# Side-chain changes in a minibinder against a DapH/DapD/GlmU-related protein

The target was a DapH/DapD/GlmU-related protein from Actinomycetes.

Target sequence: MFLVTIAKRILFNRLPETKRVRMWPSLGQVGSDVRLTGYPNFGSEPFLIEIGSHVTISANVAFVNHDGGARVFRDASPNLHVYNRISVGSHVFIGMGTIILPGVTIGDRCVIGAGSVVTRDIPDGSVAVGVPCRVIKSIDEYETGVRLKGIDWPIGQYDESWRRKLLSLYPSPAVSKQRHT

Starting binder sequence: SLEDKVDAGVDKAVKKLEGVKNISLDEVKKIMKSMIMSFLAISDDDDEDWSLPFVVTDEDGNKHHVTVDVKR

Folding the sequences together gives this model.
């Protein structure tokens, strides 16, 4: 038989970040202002995922709604399947490469660090990182640090002036010039 | 209409597939149209032309690259 495919990743990249989530119409409830900054993995059961409002999901975040490990018992239990829901609250940032396991609820006002494996619920107002993911501070403690180090810049204006500003704020370390030989 | 513009783009693009054995051009058109309509409904940008890259893999495993242009 023949097959027709489209370059979904190319089309994804042409969409505004807040419209990208609409490429998965089978997701459960999805709030407003959900931004996908890179291509996600919503897995085989996207209807078991719900996402609140004002959520940013970075590249390569994986939602794992089933435990495929059940397959090792299928000689004795040939129809065994393990599924669960995943819920993400509102005002949440999920860092690149995070894996979220079945049954996890991430609360409101949370930051999940890049590369985390979220095995347990994350309470509201948490900053959590690691493998396994654990809460390391409150969101309020995190906010203090962000406000001390942050800069203001217009959203979406990432042009030459932006590049020059960043280079001036974060210059290269000085290096010795090699003497002419 | 948008649907008419999509039909025109699909019809033009699949002319490159005329003579290819082991495909149904009518089914290829239906699949492409369905995918394009779904994507353009998400885009919601009436001012932008779209170039939509497809790969049609025939029964022999040969890949045919076809681009559908939609002028809006």
């Amino acid at each position: 038989m023949f097959l027709v495919t489209i370059a979904k990743r190319i089309l994804f990249n042409r969409l505004p970040e807040t419209k990208r989530v609409r490429m998965w119409p089978s997701l459960g409830q999805v709030g407003s202002d959900v931004r996908l900054t890179g291509y996600p993995n919503f897995g085989s059961e996207p209807f078991l995922i719900e996402i609140g409002s004002h959520v940013t999901i970075s590249a390569n975040v994986a939602f794992v709604n089933h435990d495929g490990g059940a397959r090792v018992f299928r000689d004795a239990s040939p129809n065994l399947h393990v599924y669960n829901r995943i819920s993400v609250g509102s005002h949440v940032f999920i860092g690149m490469g995070t894996i979220i396991l079945p049954g996890v609820t991430i609360g409101d006002r949370c930051v999940i660090g890049a590369g985390s494996v979220v095995t347990r619920d994350i309470p509201d107002g948490s900053v959590a990182v690691g493998v396994p993911c654990r809460v390391i501070k409150s969101i309020d403690e995190y906010e203090t640090g962000v406000r001390l180090k942050g800069i203001d810049w217009p959203i979406g204006q990432y042009d030459e002036s932006w590049r020059r500003k960043l280079l001036s704020l974060y210059p290269s370390p000085a290096v010795s010039k090699q003497r002419h030989t | 209409s948008l649907e008419d513009k999509v039909d025109a783009g699909v019809d033009k693009a699949v002319k490159k597939l005329e003579g290819v054995k082991n495909i149904s051009l009518d089914e290829v058109k239906k699949i492409m149209k369905s995918m394009i309509m779904s994507f353009l409904a998400i885009s919601d940008d009436d001012d932008e032309d779209w170039s939509l890259p497809f790969v049609v893999t025939d029964e022999d495993g040969n890949k045919h690259h076809v681009t559908v242009d939609v002028k809006r």

All structures and binding outcomes here were computed, and only experiments could confirm them.

## The end of the second helix and the pairing strand

The first step combined S43Y, P53Y and E59W. In the binder, Ser43 and Pro53 hydrogen-bonded through their backbones to target Lys19 and Ala7, respectively, and Glu59 rested against target Met1. Predicted binding went down, so the starting design remained the current lead. The variant could not be placed reliably on the target. Three new aromatic rings may have been too bulky, though none could be blamed individually.

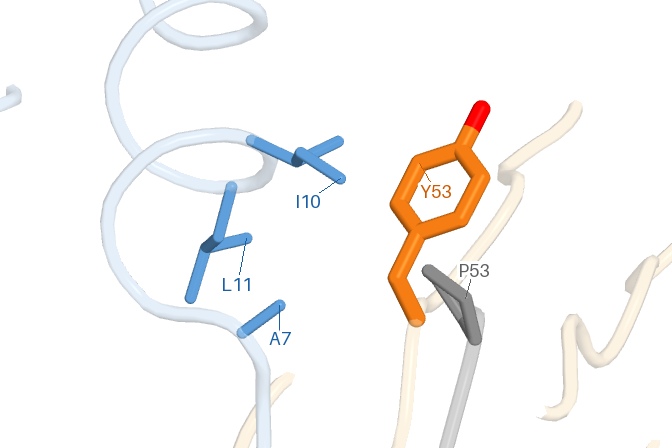
P53Y beside target Ala7, Ile10 and Leu11, with the old side chain in gray, the new one in orange and target residues in blue. The close-ups each come from a single predicted structure, whose polar contacts are dashed; only those that persist from model to model count as bonds in the text.

Next came S43A, D44G and V55T. Binder Ser43 and Asp44 both engaged target Lys19, the latter by a salt bridge, while binder Val55 paired with target Thr5. Modelled engagement intensified, and all three substitutions were carried forward. Ala43 and Thr55 kept their predecessors' backbone hydrogen bonds, Gly44 gave up the salt bridge, and the backbone of binder Asp49 gained a hydrogen bond to target Arg14. Glycine's flexibility may have let the loop settle, but its effect was not isolated.

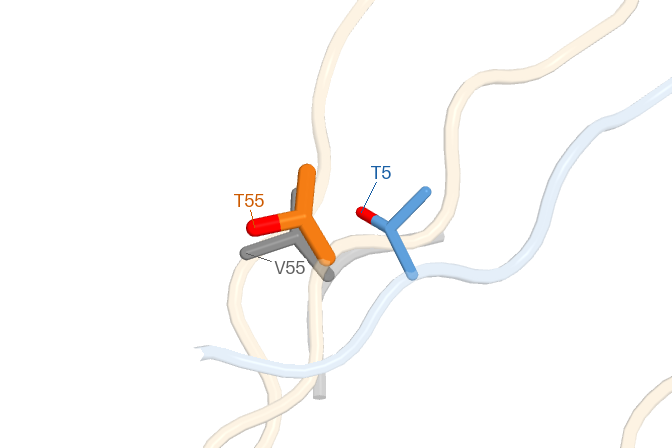
V55T beside target Thr5.

A43L and E59L replaced the alanine whose backbone bonded to target Lys19 and a glutamate that both touched target Met1 and hydrogen-bonded to its backbone. Against the current lead, predicted binding was judged far worse, and the pair was dropped. No dependable bound structure emerged. Leucine, like tyrosine before it, may have been too large for the end of the helix, although the other substitution could also have contributed.

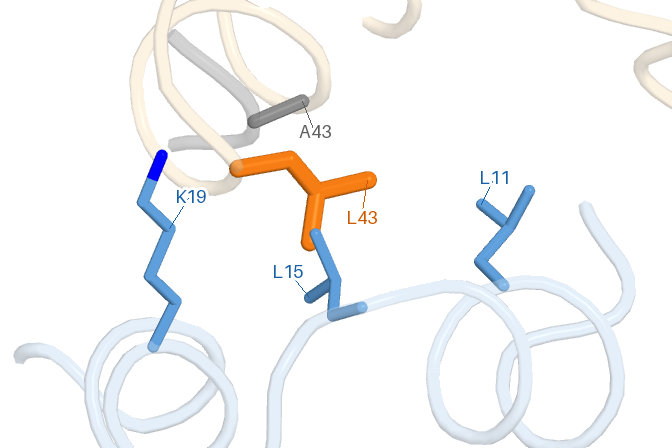
A43L laid onto the earlier design's pose, with target Leu11, Leu15 and Lys19.

The following step took up T55S and E59V, where the threonine had paired with target Thr5 and the glutamate had contacted target Met1. Together they tended to leave predicted binding alone and were not kept. Serine preserved the backbone hydrogen bonds, as might be expected for pairing that runs through the main chain. Valine still lay against target Met1 without the hydrogen bond, suggesting that this bond was dispensable.

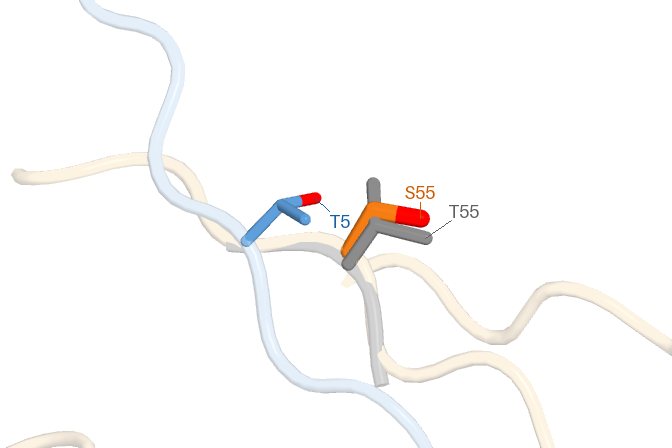
T55S next to target Thr5.

E27G, V28Y and D49N were then made together. Binder Glu27 had touched target Phe2, binder Val28 had met target Phe2 and Val4, and the backbone of binder Asp49 had bonded to target Arg14. For predicted binding, the set was very harmful and was discarded. The variant's position on the target was uncertain. Glycine might have loosened the helix, or tyrosine might have crowded a space that suited valine.

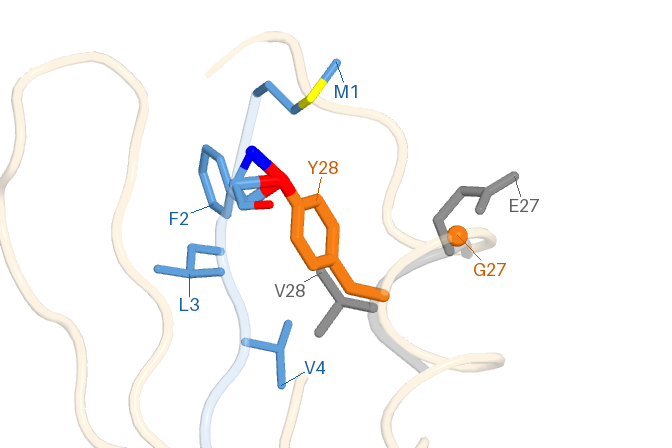
V28Y and E27G with target Met1, Phe2, Leu3 and Val4.

T55P and D58S altered the threonine paired with target Thr5 and an aspartate that only grazed target Met1 and Phe2. In silico, affinity declined relative to the current lead, which was retained. Binder Pro55 merely brushed target Thr5, Ile6, Ala7 and Ile10, and binder Ser58 skimmed target Phe2 and Leu3. Target Arg14 traded binder Glu48 and Asp49 for binder Phe39 and Ser51. Proline has no amide hydrogen to donate, which probably explained the lost pairing with target Thr5.

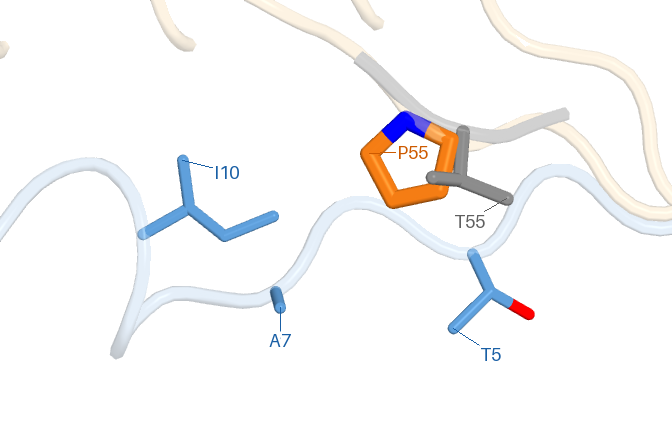
T55P with target Thr5, Ala7 and Ile10, the old binder laid onto the new pose.

## The helices and neighboring positions

V14I changed a valine in the binder's first helix that had no lasting contact with the target. Computed binding stayed about where it was, and valine was retained. Isoleucine made no lasting contact either, which likely explained the outcome. Binder Ile42 lost its packing against target Lys19 at no evident cost.

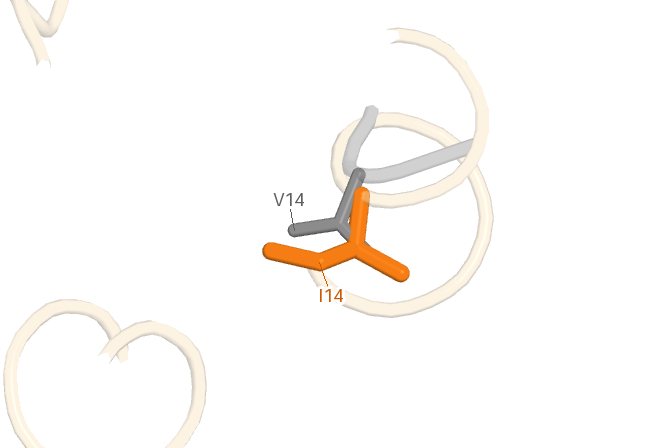
V14I, with no target residue near enough to be drawn.

A43Q and V56S replaced the alanine bonded to target Lys19 and a strand valine that lightly touched target Leu3 and Val4. Predicted engagement waned sharply, and neither was kept. There was no trustworthy complex to inspect. A larger residue at binder position 43 was again a suspect, but serine favors strands less than valine does and might have weakened the binder's sheet.

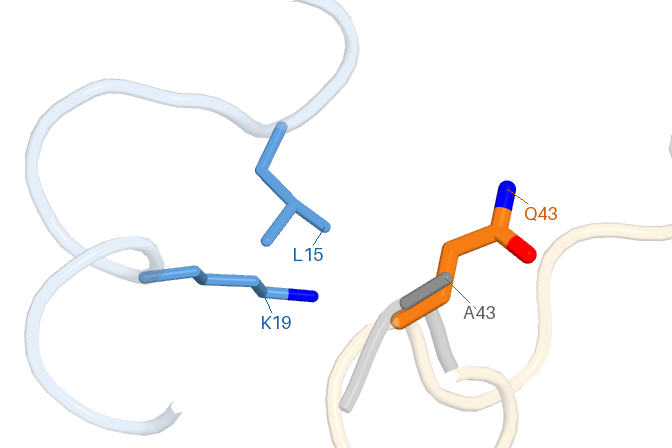
A43Q near target Leu15 and Lys19.

The next step joined N22T, I42T and E59D. Binder Asn22 had grazed target Phe2, binder Ile42 had nestled among target Leu15, Lys19, Arg22 and Met23, and binder Glu59 had contacted target Met1. Computed binding was judged far worse than that of the current lead, which stood. No reliable binding arrangement was found. Putting a smaller, polar threonine in the isoleucine's well-packed site seemed the likeliest cause, though this step could not establish it.

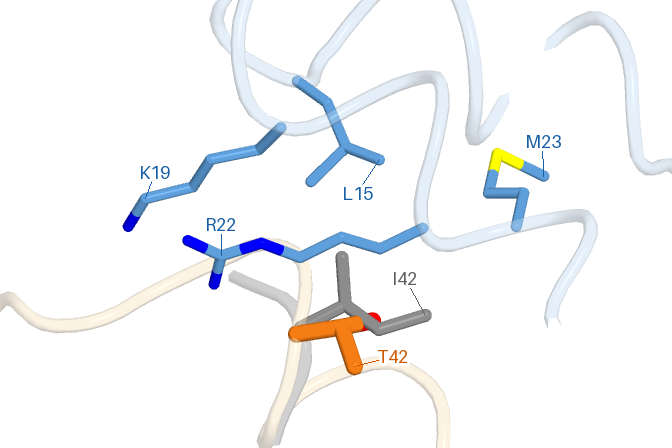
I42T laid onto the earlier design's pose, with target Leu15, Lys19, Arg22 and Met23.

## The hydrophobic stretch from target Phe2 to Leu11

L52F concerned a strand leucine that lay against target Leu11. This substitution improved predicted binding and entered the current lead. Phenylalanine kept that contact and also reached target Ile6. Because it came alone, the gain could be assigned to it, probably because the broader ring covered two hydrophobic side chains and shielded more nonpolar surface from water.

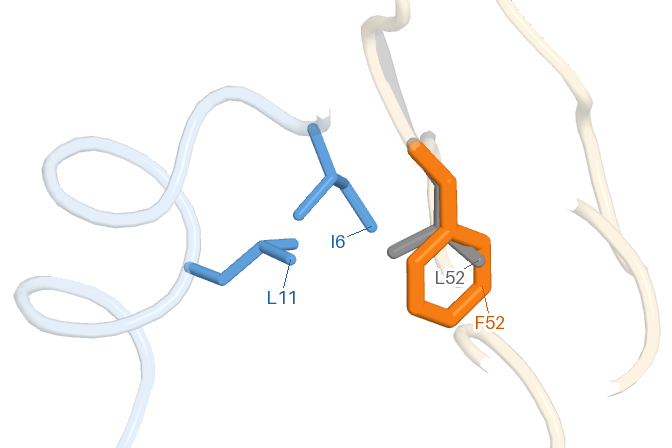
L52F with target Ile6 and Leu11.

M35R replaced a methionine of the second helix that packed against target Ile6. For predicted binding it was harmful, so methionine stayed. Arginine made only glancing contact with target Val4 and Ile6. Its bulky, positively charged tip may have turned toward water and drawn the rest of the side chain off this nonpolar patch.

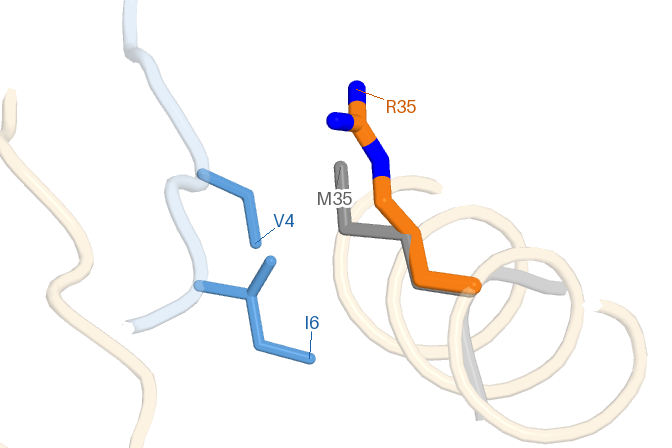
M35R near target Val4 and Ile6.

I23T and F52W changed a loop isoleucine resting on target Phe2 and the phenylalanine spanning target Ile6 and Leu11. In silico, affinity fell far below that of the current lead, and both were rejected. The new residues kept those partners, yet binder Ser24, Met35 and Pro53 lost their packing against target Phe2, Ile6 and Ala7, respectively. Tryptophan may have wedged the surfaces apart, or threonine may have anchored the loop less well.

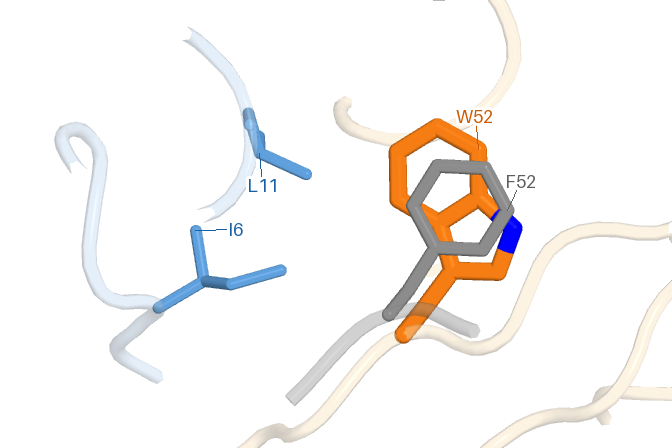
F52W with target Ile6 and Leu11.

A43E, E48L and F54V followed. The alanine had bonded to target Lys19, the glutamate had formed a salt bridge with target Arg14, and the phenylalanine had covered target Val4 and Ile6. Predicted binding dropped steeply, and the current lead was unchanged. The variant had no well-defined placement. A larger residue at the helix end, a missing charge and a missing ring were all plausible causes.

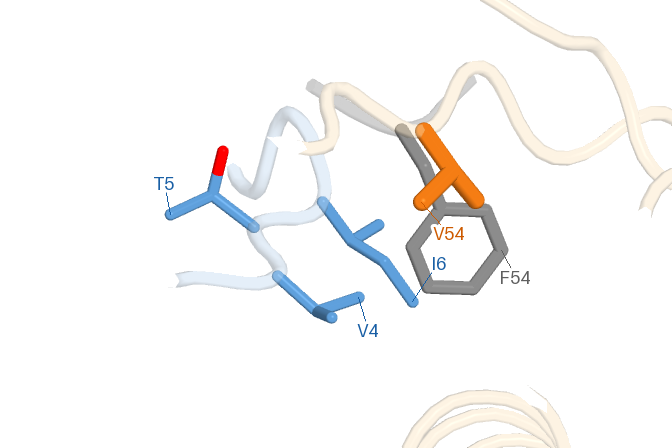
F54V beside target Val4, Thr5 and Ile6.

I23L returned to the loop isoleucine on target Phe2. Modelled engagement persisted essentially unchanged, and the substitution was not adopted. Leucine still met that ring, which gained a contact with binder Ile31 and lost one with binder Ser24. A hydrophobic side chain of the same size apparently served about as well here, despite its different branching.

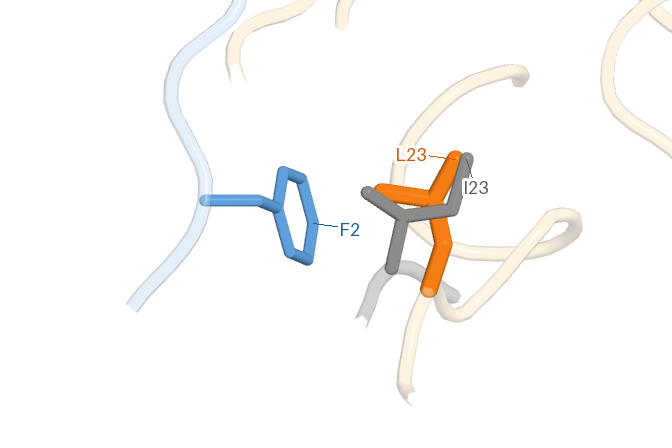
I23L next to target Phe2.

## The second helix and the edges of the interface

M35E and A41D replaced the methionine on target Ile6 and an alanine with no persistent target contact. Predicted binding was judged better than that of the current lead, and both were carried forward. Binder Asp41 formed a salt bridge with target Arg22. Binder Glu35 still packed against target Ile6, presumably through its methylene groups, although binder Phe52 lost its contact there. The salt bridge was an appealing explanation, but neither substitution was tested alone.

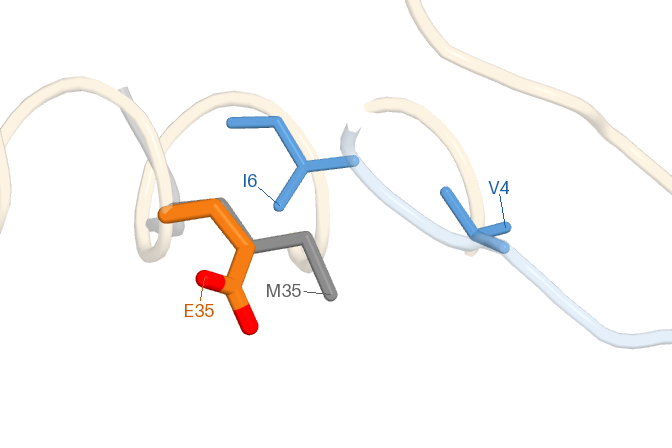
M35E near target Val4 and Ile6.

I42L involved the isoleucine seated among target Leu15, Lys19, Arg22 and Met23. It greatly worsened predicted binding and was dropped. Leucine packed against only target Arg22 and Met23, with a backbone hydrogen bond to target Lys19. The salt bridge from binder Asp41 disappeared, though binder Phe52 regained target Ile6. Since leucine and isoleucine are isomers, this site appeared to depend on shape as well as hydrophobicity.

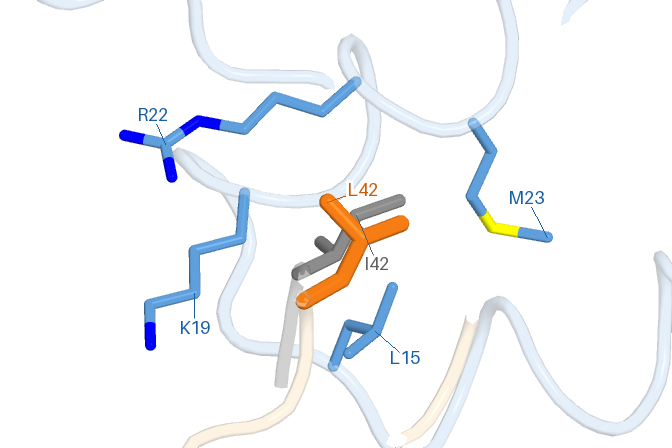
I42L among target Leu15, Lys19, Arg22 and Met23.

K30R, D69N and R72M fell in the binder's second helix, second strand and tail, at residues that made no sustained contact with the target. For predicted binding they were inconsequential, and none was kept. The new residues also stayed clear of the target, which probably explained the result, although binder Trp50 lost its contact with target Leu11.

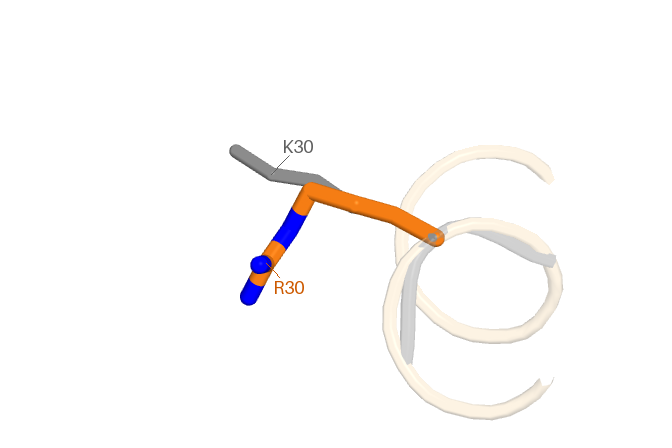
K30R, with no target residue close enough to show.

S24D changed a loop serine that lay against target Phe2. In silico, affinity was on par with the current lead, so serine remained. Aspartate kept the contact, while binder Trp50 again slipped off target Leu11. The added charge found no salt-bridge partner and seemed to offer little at this edge.

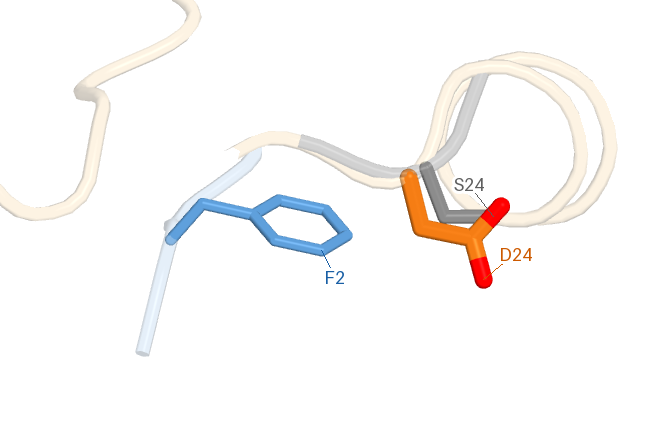
S24D next to target Phe2.

## The whole interface

The best design overall carried M35E, A41D, S43A, D44G, L52F and V55T. It was predicted to bind far better than the starting design, and its interface was modelled with confidence.

Final binder sequence: SLEDKVDAGVDKAVKKLEGVKNISLDEVKKIMKSEIMSFLDIAGDDDEDWSFPFTVTDEDGNKHHVTVDVKR

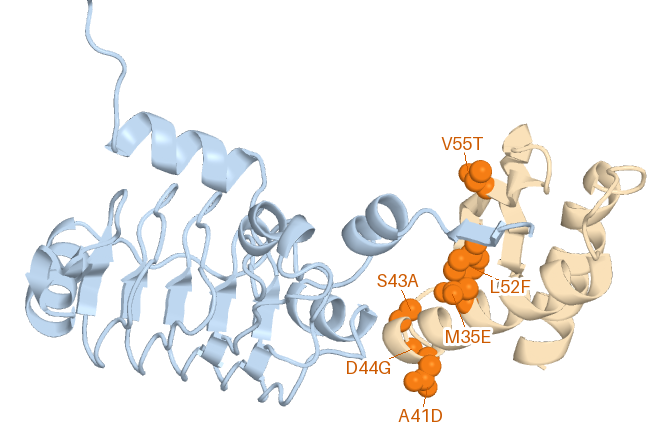
The whole final complex, with the target in pale blue, the binder in pale orange and side chains that differ from the start as orange spheres.

The predictions favored a binder strand whose backbone at positions 53, 55 and 57 paired with target Ala7, Thr5 and Leu3, respectively. Valine, threonine and serine all supported pairing at binder position 55, whereas proline did not. Hydrophobic side chains surrounded this pairing: isoleucine or leucine at binder position 23 met target Phe2, and binder Val28, Ile31 and Phe54 covered target Val4. Phenylalanine was preferred to leucine at binder position 52, facing target Leu11. Binder position 35 appeared to need a side chain that stayed against target Ile6, as methionine and glutamate did and arginine did not.

Against the target's helices, the favored design used binder Phe39 and Trp50 for packing and, most clearly, isoleucine at position 42. It also placed binder Asp41 opposite target Arg22 and small residues at binder positions 43 and 44, although the evidence for these came from combined substitutions.

The predictions argued most directly against leucine at binder position 42 and arginine at 35. With less certainty, because other substitutions accompanied them, they also disfavored residues larger than serine at binder position 43, proline at 55, tryptophan at 52, and smaller or more polar replacements at 23, 42 and 54.